Client: The target is a BetI-type transcriptional repressor C-terminal domain-containing protein from Actinomycetes.

Target sequence: MAAILDVLDALSRDAADPSASGMLVELLRRVGDDEELVAVVERTTSVLRKGLAELISRGITGGSIDPDLDATEAATWLLAVVDATYLNARPGHSPHIELHRTVLGYLSPPRAPREEDHG

Starting nanobody, numbered sequentially along the chain: QVQLQESGGGLVQAGDSLRLSCAASGRTDIINVMGWFRQAPGKEREFVAGIILGNGNTHYADFVKGRFTISRDNVKNTVYLQMNSLKPEDTAVYYCAAGVQMMLLGSEENYGYWGQGTQVTVSS

Co-folded model of the target and the binder:
Amino acid sequence: MAAILDVLDALSRDAADPSASGMLVELLRRVGDDEELVAVVERTTSVLRKGLAELISRGITGGSIDPDLDATEAATWLLAVVDATYLNARPGHSPHIELHRTVLGYLSPPRAPREEDHG
Amino acid sequence: QVQLQESGGGLVQAGDSLRLSCAASGRTDIINVMGWFRQAPGKEREFVAGIILGNGNTHYADFVKGRFTISRDNVKNTVYLQMNSLKPEDTAVYYCAAGVQMMLLGSEENYGYWGQGTQVTVSS
Repeated sequence: MAAILDVLDALSRDAADPSASGMLVELLRRVGDDEELVAVVERTTSVLRKGLAELISRGITGGSIDPDLDATEAATWLLAVVDATYLNARPGHSPHIELHRTVLGYLSPPRAPREEDHG
Repeated sequence: QVQLQESGGGLVQAGDSLRLSCAASGRTDIINVMGWFRQAPGKEREFVAGIILGNGNTHYADFVKGRFTISRDNVKNTVYLQMNSLKPEDTAVYYCAAGVQMMLLGSEENYGYWGQGTQVTVSS
């Protein structure tokens, strides 16, 4: 869990930069039209996704992460959450508290239904 | 289709300065970040310095401690690494790298384009 949060903090570090959202929006505008841009984004994102998925898989095996999650799908979703910190960037506002709450809520094992324990 | 050409490496003595250059050509319209990495024999490649091309914001590895400075010339599509107070432990092949996303500047995984490297050797 801690290693995953460290990676996501590092990935979102520059979201507070005043130019961050504009640069991401420009990238997204071009992805539909630019085959080389698509290829390089996929190449670099795939490496990040694999690294996150490995950490998530270790957390599932260790019991700290919800075993019902697919590690690759979860990594893909967490990278989308990082993108959201760039798109919703506000000057002087760090998204790290909201990011951590979202990630911990998503990855933590669900509270077991208490129906067998509590009726 | 982004090509990076490093230059300026060489043999120097401890305490000397050296300036590396990296010229980008090709699809320079899609690159948003550039950085320098280094690899000493038998070690993993490690981040040295990075710069966001659009605003000039810089990041440095902790071992740099003000000895190195990254800068840019957007007209020439070139970044520079000014290395001062060089030490024998700075001996490495230095690689220029370019990326399209402005995420983690210190992670080699975020860089989609790489130069072939230039050797810097610092003798005691």

Consultant: Every structure and outcome here is computed, with no affinity measured.

Client: Is the G112A variant, in the nanobody's CDR3, a stronger or weaker binder than the starting design?

Consultant: Stronger, by prediction, so it becomes the working design. Glycine's backbone hydrogen bond to target R43 gives way to alanine packing against target V40, and binder Q101 gains a hydrogen bond to target T44. A methyl group probably suits this nonpolar spot on the helix.

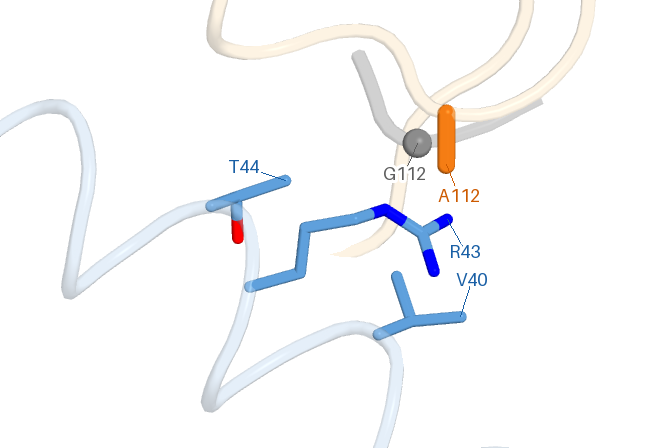
G112A beside target V40, R43 and T44, with the old side chain gray, the new one orange and target residues blue. The close-ups each come from a single predicted structure, whose polar contacts are dashed; a bond that most other predictions lack is treated as absent in the text.

Client: Does H59E, in CDR2, loosen the hold on the target?

Consultant: Yes, the predicted hold is reduced, so histidine stays. It rests against target R13 and hydrogen-bonds to target D14. Glutamate forms a salt bridge with R13 but loses the bond to D14, apparently a poor trade.

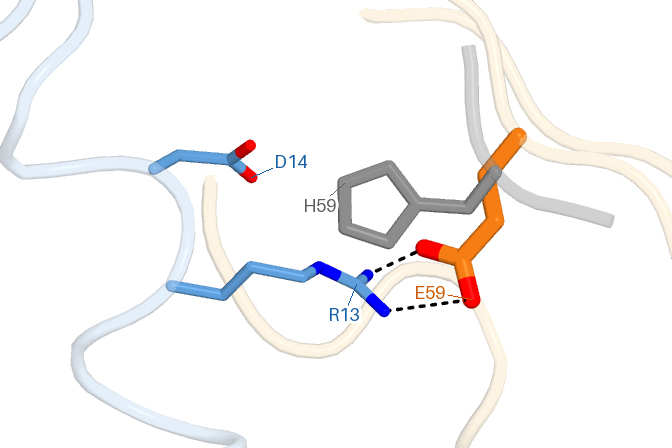
H59E with target R13 and D14.

Client: Do R27K in CDR1 and M103V, L104W and E109W in CDR3 together cost us any binding?

Consultant: Yes, the model loses binding, and we keep none of them. Binder R27 forms salt bridges with target D34 and E36, whereas lysine bridges only to D34. Tryptophan at 104 gives up leucine's contact with target A10. Position 103 still meets target L11 and Y86, and 109 still meets target V47. No single substitution can be blamed.

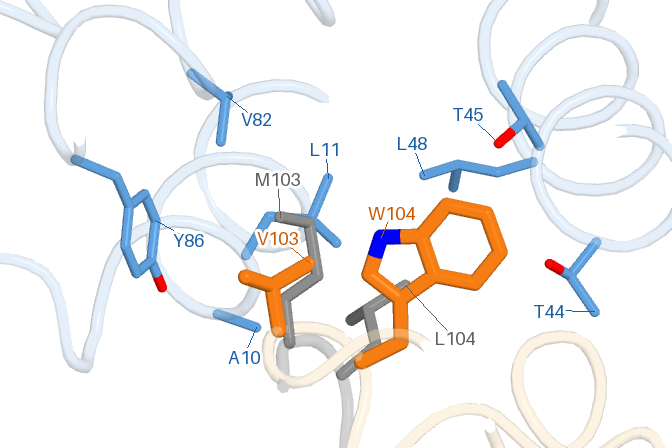
L104W and M103V with target A10, L11, T44, T45, L48, V82 and Y86.

Client: Does the variant with N57S in CDR2 and V100T and Y113M in CDR3 retain less affinity than the working design?

Consultant: Yes, far less by prediction, so it is dropped. In the working design, N57 hydrogen-bonds to target D17, V100 sits against target L37, V40 and V41, and Y113 hydrogen-bonds to target E36. The variant cannot be placed reliably on the target, so its contacts are unknown. Threonine's hydroxyl may suit that hydrophobic patch badly, but either other change could be responsible.

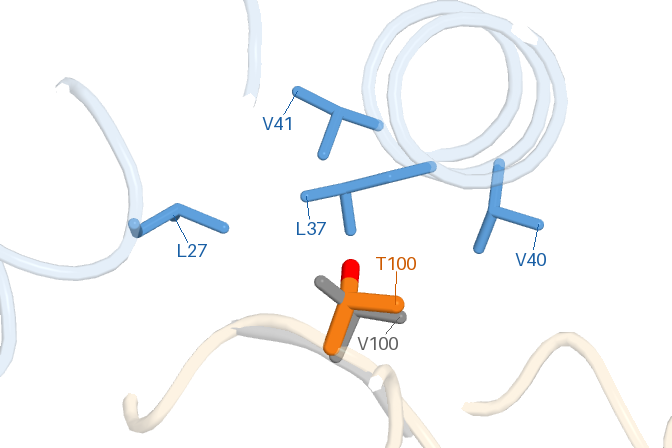
V100T with target L27, L37, V40 and V41.

Client: What verdict would you give L104G?

Consultant: Favorable: predicted binding goes up, and it joins the working design. Leucine lies against target A10, L11 and L48, while glycine only grazes A10 and L11. Lost packing does not explain a gain, but removing the side chain may relieve crowding or let CDR3 bend more comfortably.

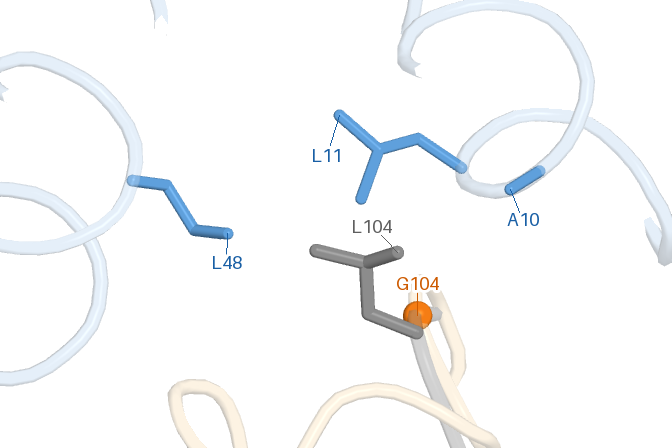
L104G with target A10, L11 and L48.

Client: Would you rate N110S, in CDR3, as positive, negative or null for affinity?

Consultant: Most likely null, on the predictions, so asparagine stays. It only brushes target T44, and serine brushes T44 and L48. Neither small polar side chain seems to engage this surface much.

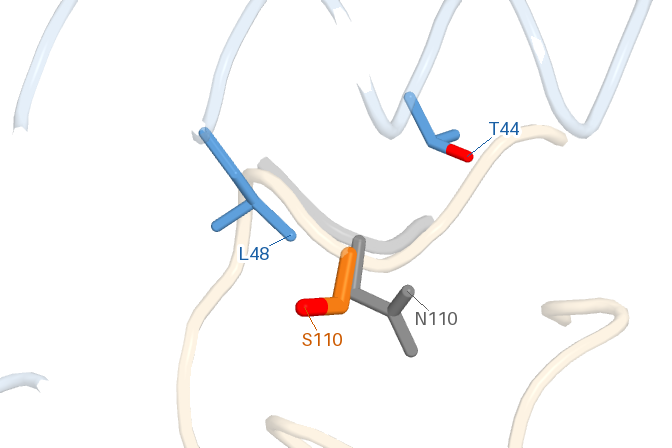
N110S with target T44 and L48.

Client: Is the V100P variant stronger or weaker than the working design?

Consultant: It is predicted to be stronger, and we carry it forward. Valine contacts target L37 and V40, while proline lies along the helix against V40, V41 and T44. Its nonpolar ring may fit better while stiffening the loop. The gain comes despite lost hydrogen bonds from binder Q101 to target T44 and from binder Y113 to target E36.

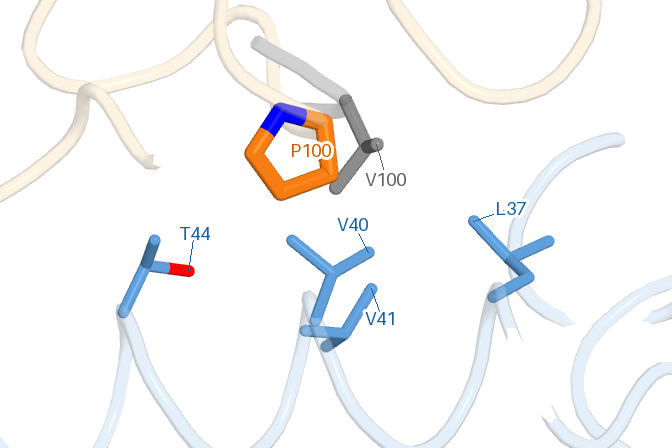
V100P with target L37, V40, V41 and T44.

Client: Does Q101R, next along CDR3, reduce the hold?

Consultant: No, the modelled hold is about the same, so glutamine stays. Arginine preserves its hydrogen bond to target T45 and adds a salt bridge to target D83. The cost of stripping water from those charges may offset their attraction.

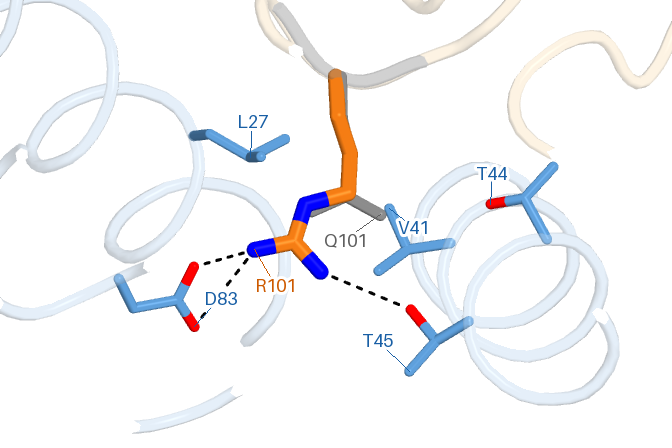
Q101R with target L27, V41, T44, T45 and D83.

Client: Does Y111F, also in CDR3, cost us anything?

Consultant: No, predicted binding holds about level, and the working design is unchanged. Either ring scarcely reaches target T44, so the hydroxyl seems unimportant here. A new backbone hydrogen bond from binder L105 to target R13 brings no clear benefit.

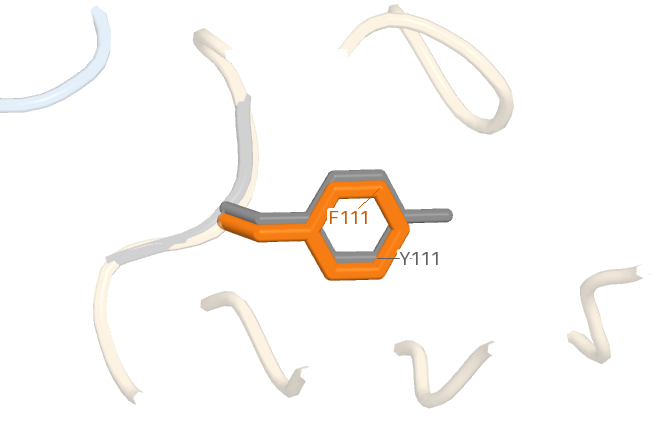
Y111F, with no target residue close enough to be drawn.

Client: Does H59E retain less affinity when made in the present working design?

Consultant: Yes, the prediction is again lower, and histidine stays. Here it touches and hydrogen-bonds to both target R13 and D14. Glutamate pairs with R13 but puts a negative charge beside D14, and binder N55 loses its hydrogen bond to target D17. Repulsion from the neighboring acid probably outweighs the salt bridge.

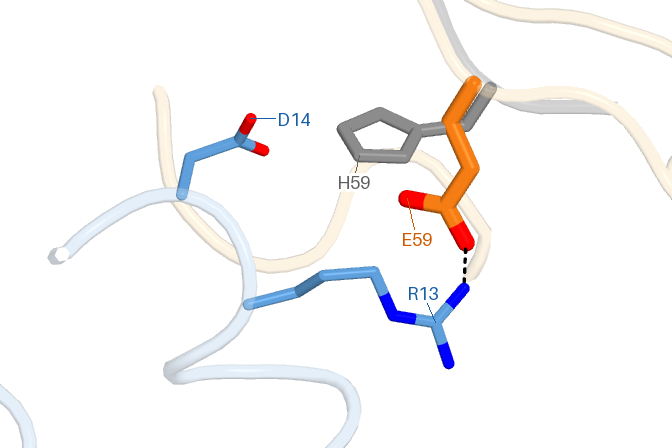
H59E with target R13 and D14.

Client: What is your verdict on N57R with the CDR3 substitutions S107T and E109D?

Consultant: Favorable: computed binding rises, and all three enter the working design. Position 57 exchanges a hydrogen bond to target D17 for a salt bridge to target D14, bringing positive charge to an acidic patch. Serine at 107 has no consistent contact, whereas threonine, with its extra methyl, meets target L11. Aspartate at 109 rests on target V47 and L48 as glutamate does. The credit belongs to the group.

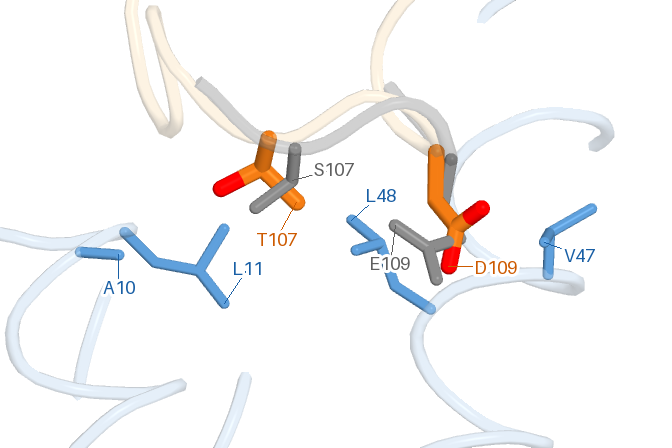
E109D and S107T with target A10, L11, V47 and L48.

Client: How do you rate V33I in CDR1 together with Q101R, M102G and N110L in CDR3?

Consultant: Most likely positive for predicted affinity, so all four are carried forward. Leucine at 110 settles against target L11 and L48, a hydrophobic match that asparagine lacks. Arginine at 101 trades the hydrogen bond to target T45 for a salt bridge to target D83 and contact with target L27. Glycine at 102 surrenders methionine's packing against target A20, M23 and Y86, perhaps making room for that arginine. Neither residue at 33 contacts the target consistently. Q101R alone made little difference earlier, so the gain may come from the others or from the combination.

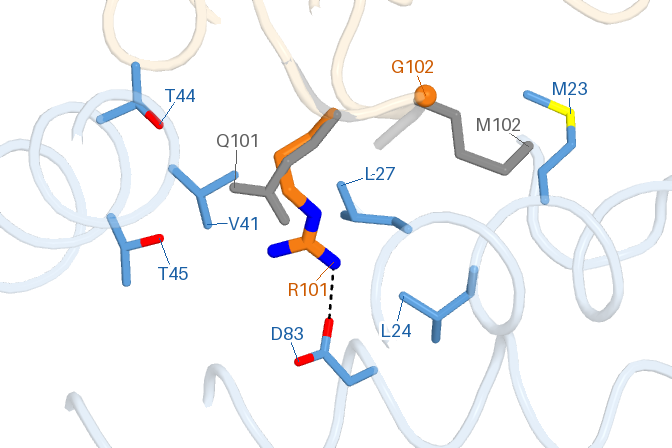
Q101R and M102G with target M23, L24, L27, V41, T44, T45 and D83.

Client: Is the R101K variant stronger or weaker?

Consultant: Neither: it is predicted to be about on par, and arginine stays. Lysine loses contact with target V41 but still reaches target L27 and D83. Either long, positive side chain appears to serve.

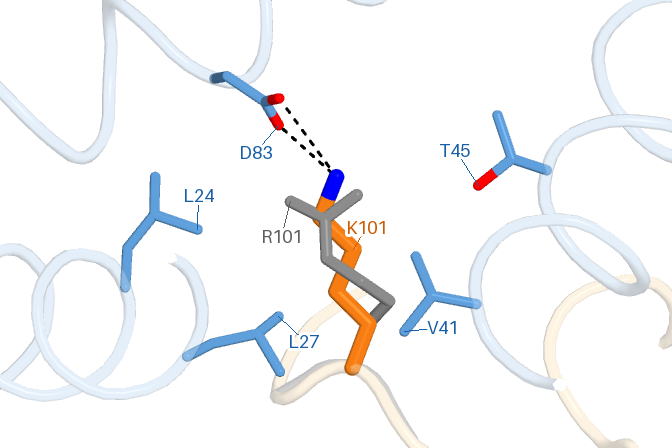
R101K with target L24, L27, V41, T45 and D83.

Client: Does G104S weaken the hold?

Consultant: Yes, the expected hold is weaker, so we keep glycine. Where glycine skims the target, serine touches L11 and hydrogen-bonds to the backbone of A10, and its own backbone bonds to D14. However, binder R57, R101 and L110 lose packing against target D14, V41 and L11, respectively. Since leucine also fares worse than glycine, even a small side chain here may disturb how the loops sit.

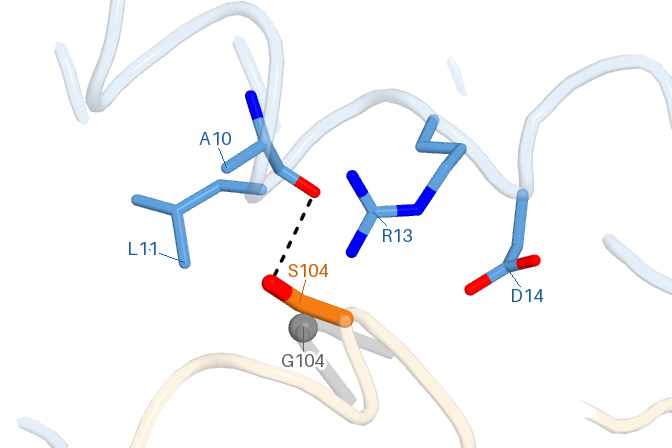
G104S with target A10, L11, R13 and D14.

Client: Do D109E, L110N and A112V together cost us binding?

Consultant: Yes, predicted binding falls, and the working design stands. Position 109 keeps its contacts with target V47 and L48. Valine at 112 engages target V40 and R43 more closely than alanine, but asparagine at 110 gives up leucine's packing against target L11 and L48. Binder N55 also loses its hydrogen bond to target D17. Losing the leucine is a plausible cause, though this variant does not isolate it.

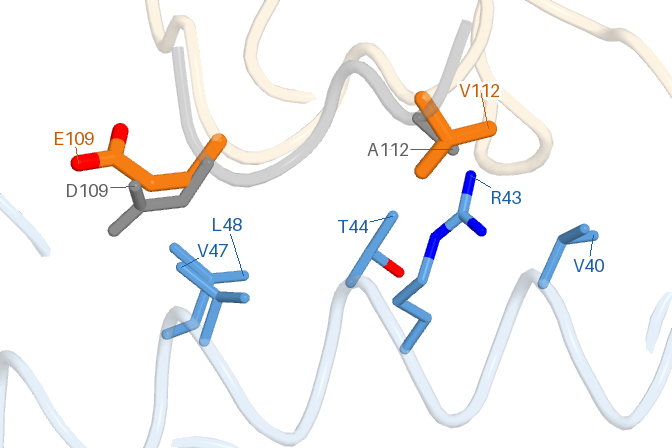
D109E and A112V with target V40, R43, T44, V47 and L48.

Client: Which design comes out best overall?

Consultant: The one carrying V33I, N57R, V100P, Q101R, M102G, L104G, S107T, E109D, N110L and A112 from G112A. It is predicted to bind far better than the start, with a confidently modelled interface.

Final sequence: QVQLQESGGGLVQAGDSLRLSCAASGRTDIINIMGWFRQAPGKEREFVAGIILGNGRTHYADFVKGRFTISRDNVKNTVYLQMNSLKPEDTAVYYCAAGPRGMGLGTEDLYAYWGQGTQVTVSS

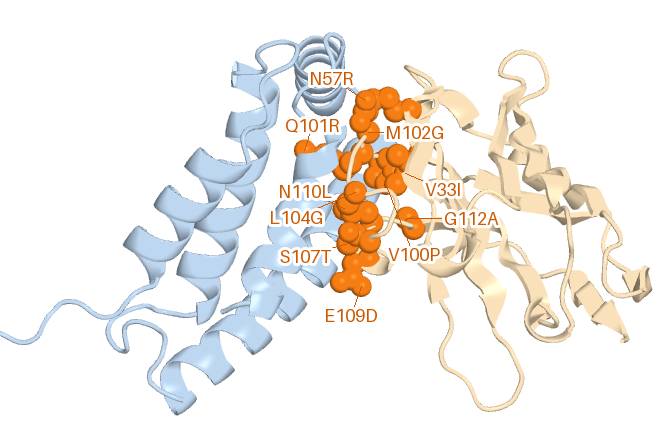
The whole final complex, with the target pale blue, the binder pale orange and side chains that differ from the start as orange spheres.

Client: What does this target want from a binder?

Consultant: The predictions favor a CDR3 that covers the target's hydrophobic helix surfaces. The clearest preferences are proline at binder position 100, against target V40, V41 and T44, alanine over glycine at 112, and glycine at 104. Binder T107 and L110 cover target L11, L110 also reaches L48, and M103 meets target V82 and Y86, though their individual contributions are not isolated.

Charge pairing accompanies that packing in the models: arginine or lysine at binder 101 for target D83, and R57 for target D14 and D17. In CDR1, binder R27 pairs with target D34 and E36, and binder D29 with target R30. Binder 59 prefers histidine beside target R13 and D14.

The predictions argue against glutamate at 59, leucine or serine at 104, and changing 57, 100 and 113 together to serine, threonine and methionine. An added salt bridge or hydrogen bond seems to help only when it suits the neighboring charges and leaves the surrounding packing intact.